Engineer: Which surface of the target, an SRPBCC family protein from Nocardioides, does this minibinder cover?

Target sequence: MGFTLEIDVAAPPEAVQDYFADPALRPDWQSSLRRIDRLGGPPRGVGARWYDVTLVGAKPLMEVTVDEPGRAWSEVGEWRGLVARLDMRFEPTVLDGVPGTHVVALVDVDAPGWRMPIGIAIRLFGPLGIRADLKAAARAIERRTNG

Starting binder: SDEIERLLQKAKKLVEKSKNPGRIAYIVIEAVIGAYARGENEDEDKREEAIVKVLKKIIEFLESN

Backbone model:
Amino acid sequence: MGFTLEIDVAAPPEAVQDYFADPALRPDWQSSLRRIDRLGGPPRGVGARWYDVTLVGAKPLMEVTVDEPGRAWSEVGEWRGLVARLDMRFEPTVLDGVPGTHVVALVDVDAPGWRMPIGIAIRLFGPLGIRADLKAAARAIERRTNG
Amino acid sequence: SDEIERLLQKAKKLVEKSKNPGRIAYIVIEAVIGAYARGENEDEDKREEAIVKVLKKIIEFLESN
Repeated sequence: MGFTLEIDVAAPPEAVQDYFADPALRPDWQSSLRRIDRLGGPPRGVGARWYDVTLVGAKPLMEVTVDEPGRAWSEVGEWRGLVARLDMRFEPTVLDGVPGTHVVALVDVDAPGWRMPIGIAIRLFGPLGIRADLKAAARAIERRTNG
Repeated sequence: SDEIERLLQKAKKLVEKSKNPGRIAYIVIEAVIGAYARGENEDEDKREEAIVKVLKKIIEFLESN
């Protein structure tokens, strides 16, 4: 089960990808998170792992699978057999005469068997929540870059 | 179950019309996850009952606001 979201950010691709690539910044823009709990190993980049500590107490284990500065970012999360993937691509563009980035976010959720109600909920409601979070991230990135 | 999907579709229509669809969308997802987590050691029927119960509460709230 999957969906795609697109958003434009008035900042260069490396700045945009760098913001999303920093797990410590996730609670600043993902409205469902209280904090992250880091595991040992790299603090970011491929193989970085942490728990997303959500407001409801679910703690998906997250891992970075792709980190290509200014081009791509991918992560996978696992919680009780539910697997969610986020693949981001960052494409240079021009926004009102200013260098910017077109972000394509592909979300895929594998929720087999008795986990299917969660997968259906994510597919139906995920686009609304994640689009709002991406807009918040875009504003934060633009403030850091332009402010 | 067919009932869970029906309730999710009903909730989606109400959420789309709300003042803050993004925030409420996450509340729905989190409520389903929370109901699932509370029934972790129960059988599937009990977990489904918990999800149905929480979805009905969300729908009642959205219909009243």

Analyst: Mainly a hydrophobic helical stretch of the target, including P117, I118, A121, L124 and F125. W79 and the loop residues V56, R80 and W114 flank it, and D133 offers a charge farther along. The binder's second helix lies across this surface, supported by the first and third. Every structure and binding outcome here is computed, and none has been checked by experiment.

Engineer: Take Q to N at position 9 with I to W at position 29. The binder's Q9 rests against target L124, and its I29 against A121, I122 and F125.

Analyst: Predicted binding is greatly reduced. N9 only grazes L124, while W29 keeps I122 but trades A121 and F125 for G126 and I130. The binder's third helix also loses contacts. Tryptophan may be too bulky here, though either mutation could be responsible. The starting design remains the baseline.

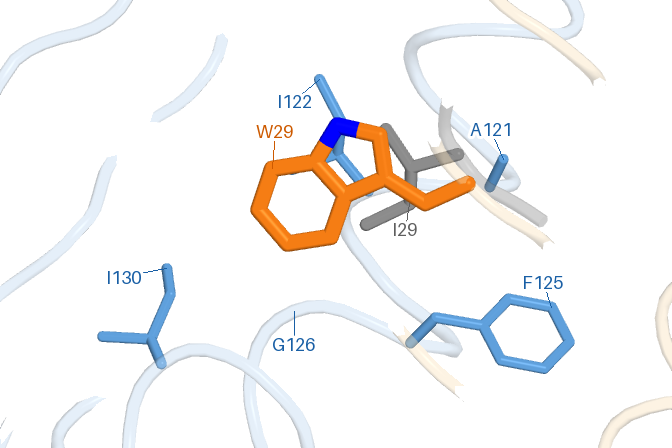
I29W beside target A121, I122, F125, G126 and I130, with the old side chain gray, the new one orange and target residues blue. Each close-up shows one of several predicted models, with close polar atoms joined by dashes; a bond that most other predictions lack is treated as absent in the text.

Engineer: What about R to F at position 23, in the second helix, where arginine just brushes target S31 and L55?

Analyst: That is predicted to be neutral and is not kept. Phenylalanine is equally marginal, so its ring probably has little to bury itself against. Some binder contacts with target W79 and W114 disappear without evident cost.

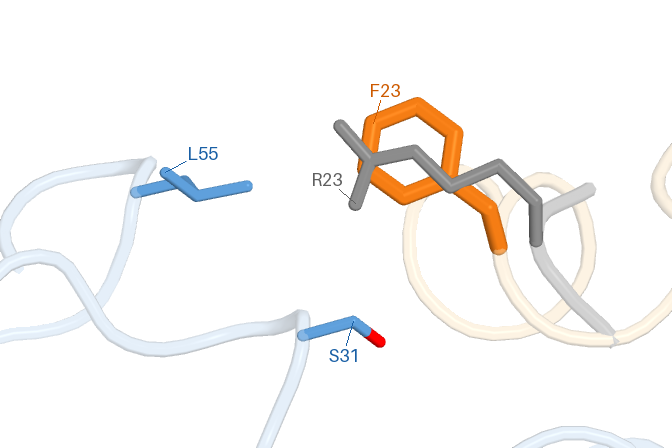
R23F with target S31 and L55.

Engineer: Farther along that helix, Y36 lies against target W79, W114 and I118. What does Y to N at position 36 do?

Analyst: It gives a better predicted binder, which becomes the baseline. N36 gives up W79, stays against W114 and I118, and hydrogen-bonds to the W114 backbone. Binder V32 also gains target P117. A short amide seems to suit this loop, where it can pair with the main chain.

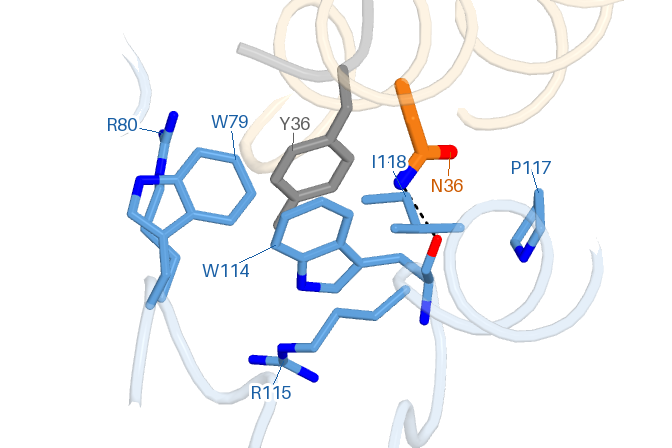
Y36N among target W79, R80, W114, R115, P117 and I118.

Engineer: Consider A to L at position 25 with E to Y at position 40. Binder A25 touches target F125 and L128, while E40, in a loop, meets W114 and forms a salt bridge with R80.

Analyst: This variant scores far below the baseline and is dropped. It has no reliable modelled placement, so its contacts can't be described. Leucine might crowd the target helix, and tyrosine cannot form the salt bridge, but their effects aren't separable.

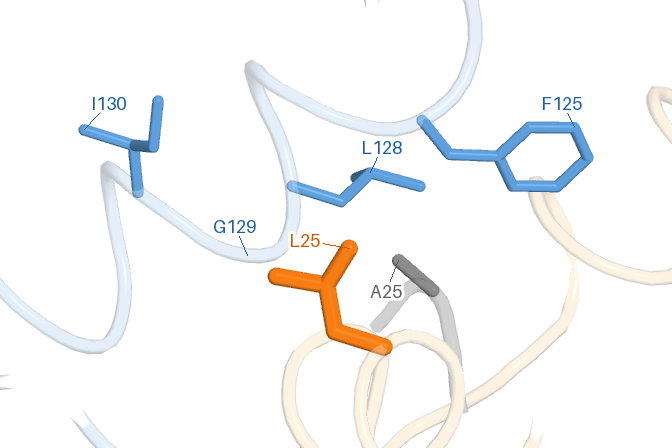
A25L near target F125, L128, G129 and I130, with the variant laid onto the earlier design's pose.

Engineer: In the first helix, binder L8 contacts target I120, A121, L124 and F125, and K12 contacts the last two. How about L to I at position 8 and K to I at position 12?

Analyst: The modelled interaction gets much weaker, so neither is kept. I8 retains only L124 and F125, I12 only F125, and binder Q9 loses L124. Isoleucine branches close to the backbone and may lack the reach of leucine or of lysine's long stem, though the loss belongs to the pair.

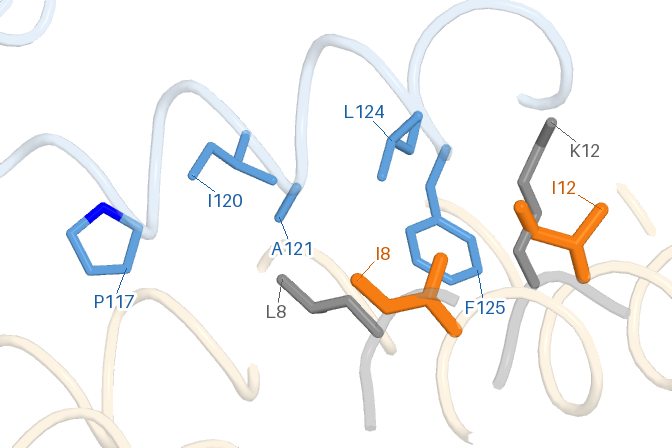
L8I and K12I facing target P117, I120, A121, L124 and F125.

Engineer: Next is A to N at position 25, beside target F125 and L128, with N to D at position 41, a loop residue without stable target contact.

Analyst: Together they are predicted to be strongly deleterious and are discarded. N25 keeps the same neighbours, D41 stays clear, and binder N36 and E40 even gain polar contacts with target R115. The contacts don't explain the drop. A larger, polar residue may fit poorly at 25, but D41 could contribute.

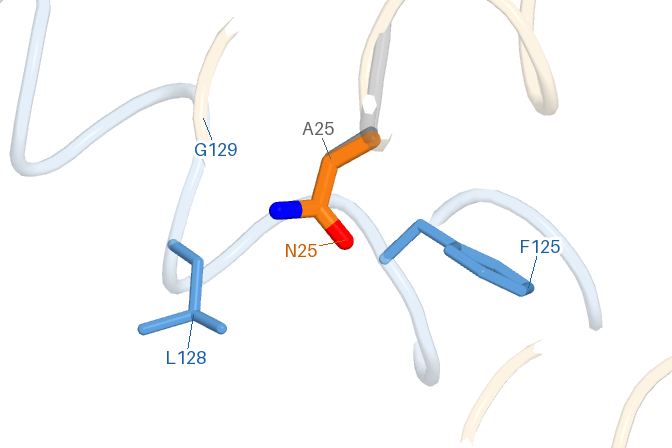
A25N beside target F125, L128 and G129.

Engineer: And Y to H at position 26, with N to G at position 41? Binder Y26 touches target S32, G129 and D133, hydrogen-bonding to D133, while N41 has no lasting partner.

Analyst: Predicted binding is improved, and both mutations enter the baseline. H26 keeps the D133 bond and adds hydrogen bonds to target S31 and the G129 backbone. The compact imidazole plausibly fits this polar corner well. G41 stays off the target but might ease the loop's turn, so neither gets sole credit.

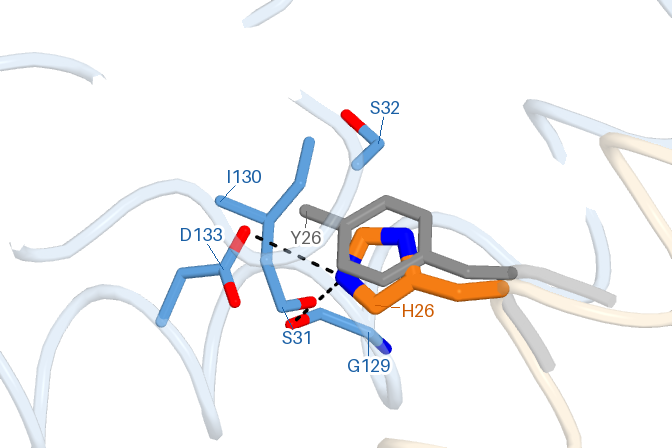
Y26H with target S31, S32, G129, I130 and D133.

Engineer: Suppose we combine E to W at position 40 and I to A at position 51. Binder E40 pairs with target R80 and touches W114, and I51, in the third helix, meets P117.

Analyst: That is a much poorer predicted binder, and the baseline stands. W40 has no consistent target contact, while A51 still touches P117. The lost salt bridge is a likely cost, and the smaller alanine could loosen packing as well.

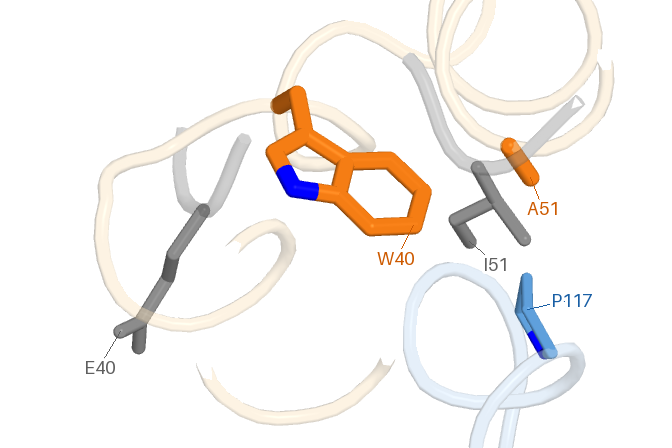
E40W and I51A with target P117, the old binder laid onto the new pose.

Engineer: Binder A37, in the second helix, touches target W79. What happens with A to M at position 37?

Analyst: The modelled interaction gets stronger, so M37 is carried forward. It keeps W79 and extends to target G57 and A58. The flexible, nonpolar chain probably fills space that alanine leaves open between the tryptophan and that loop.

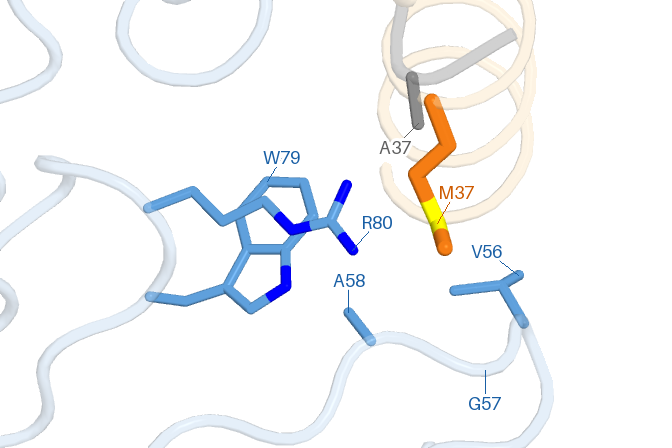
A37M near target V56, G57, A58, W79 and R80.

Engineer: How does E to N at position 30 fare? The binder's glutamate lies against target V56.

Analyst: Predicted binding is essentially unchanged, so E30 stays. N30 keeps V56 and hydrogen-bonds to target S32, but binder H26 loses its bond to target S31. The gain and loss may cancel.

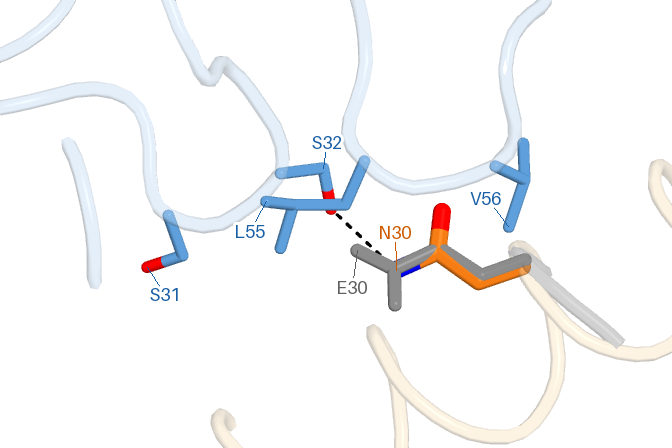
E30N with target S31, S32, L55 and V56.

Engineer: Then V to A at position 32, where the binder's valine sits among target P117, I118 and A121?

Analyst: Predicted binding is sharply reduced, and valine stays. Alanine loses P117 and hardly reaches I118 or A121. Removing the two methyl groups probably leaves a gap in the hydrophobic centre of the interface.

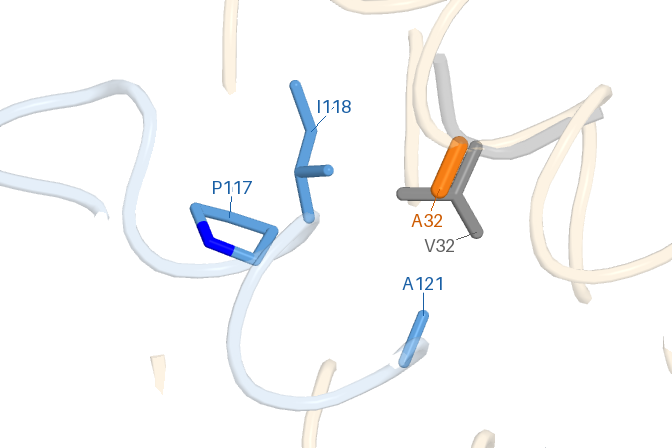
V32A facing target P117, I118 and A121.

Engineer: Binder L8 now contacts target I120, A121 and F125. What about L to K at position 8?

Analyst: It scores far below the baseline and is set aside. K8 touches I120 and L124 but misses A121 and F125. Binder I4, Q9 and K12 also lose contacts, and gains elsewhere don't compensate. Both replacements at position 8 lose A121, suggesting that leucine's shape matters, and lysine also brings charge to a nonpolar patch.

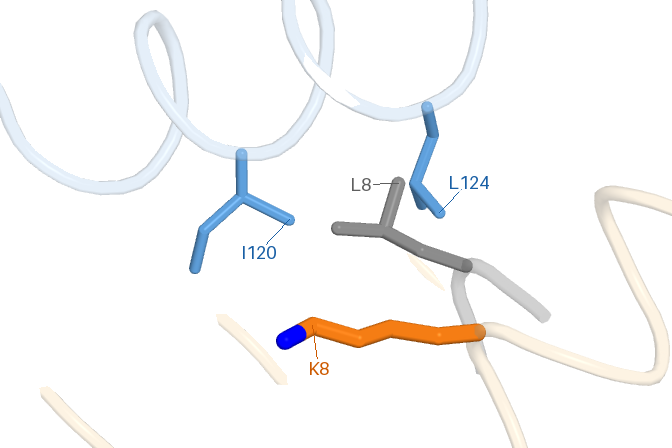
L8K with target I120 and L124, the old binder laid onto the new pose.

Engineer: What of E to Q at position 30, again starting from the glutamate against target V56?

Analyst: It scores about level with the baseline and isn't adopted. Q30 still touches V56, although binder I29 loses target A121. With both amides tolerated, the negative charge appears dispensable here.

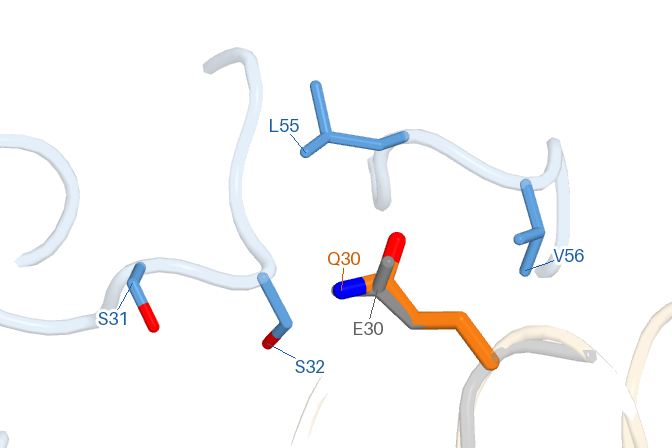
E30Q near target S31, S32, L55 and V56.

Engineer: Binder H26 hydrogen-bonds to target S31, D133 and the G129 backbone. What does H to K at position 26 do?

Analyst: The mutation is predicted to be neutral, so histidine remains. K26 keeps the S31 bond and forms a salt bridge with D133, while touching G129 without the backbone bond. Either residue seems able to supply the donors this corner accepts.

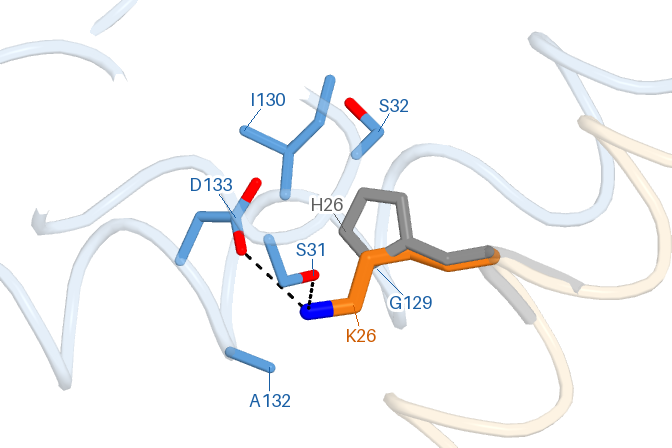
H26K with target S31, S32, G129, I130, A132 and D133.

Engineer: And A to I at position 25 alone, where the binder's alanine meets target F125 and L128?

Analyst: The variant is a far poorer predicted binder and is not kept. I25 touches the same residues, but binder H26 loses target D133 and I29 loses A121. Extra bulk probably pushes the helices apart. That would also fit the leucine and asparagine variants, although only this one isolates the position.

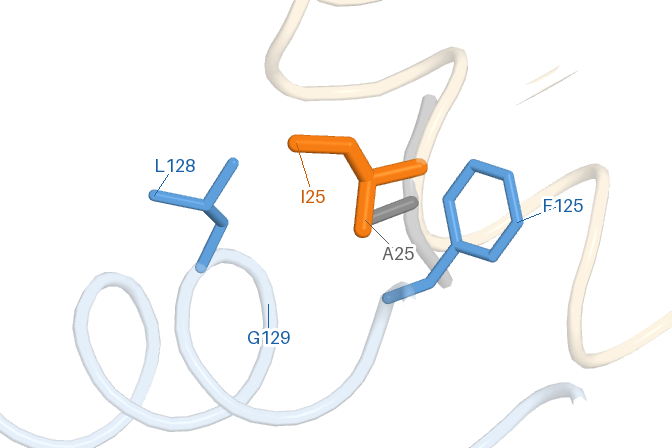
A25I beside target F125, L128 and G129.

Engineer: What about S to M at position 1, a terminal binder residue with no persistent target contact?

Analyst: Predicted binding is about the same, and serine stays. M1 reaches target P117, but a contact from a presumably mobile chain end may be worth little.

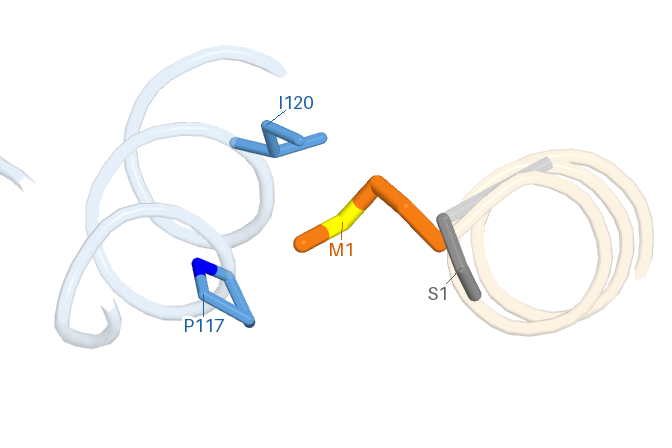
S1M with target P117 and I120.

Engineer: Which design comes out best overall?

Analyst: The one carrying Y26H, Y36N, A37M and N41G. It is a far better predicted binder than the start, with a confidently modelled interface.

Final binder: SDEIERLLQKAKKLVEKSKNPGRIAHIVIEAVIGANMRGEGEDEDKREEAIVKVLKKIIEFLESN

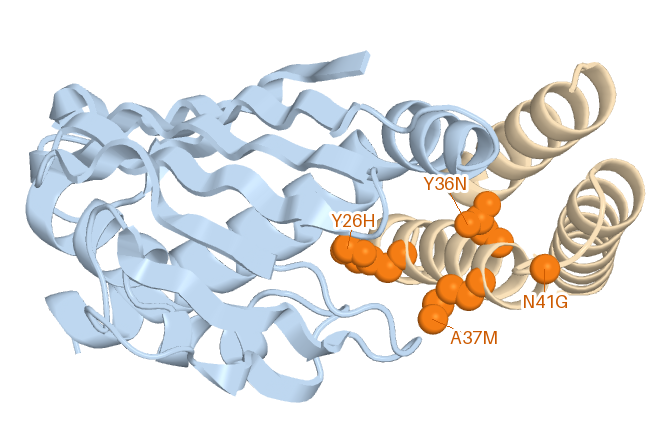
The whole final complex, with the target pale blue, the binder pale orange and side chains that differ from the start as orange spheres.

Engineer: So what does this target want from a binder?

Analyst: The predictions favor closely fitted nonpolar side chains along the target helix from P117 to F125, notably binder L8 and V32, alongside I29, with a small alanine at 25. At one end they favor a hydrogen-bond donor at binder position 26, histidine or lysine, facing target S31 and D133. At the other they favor binder N36 against the target's W114 backbone and M37 reaching G57, A58 and W79. Binder E40 pairs with target R80 and R115 and looks worth keeping, though it and I29 change only in paired variants. Binder positions 1, 23 and 30 tolerate the replacements tried. The changes to avoid, by these predictions, are bulk at 25, shrinking 32, charge at 8 and, less certainly, large aromatics at 29 or 40.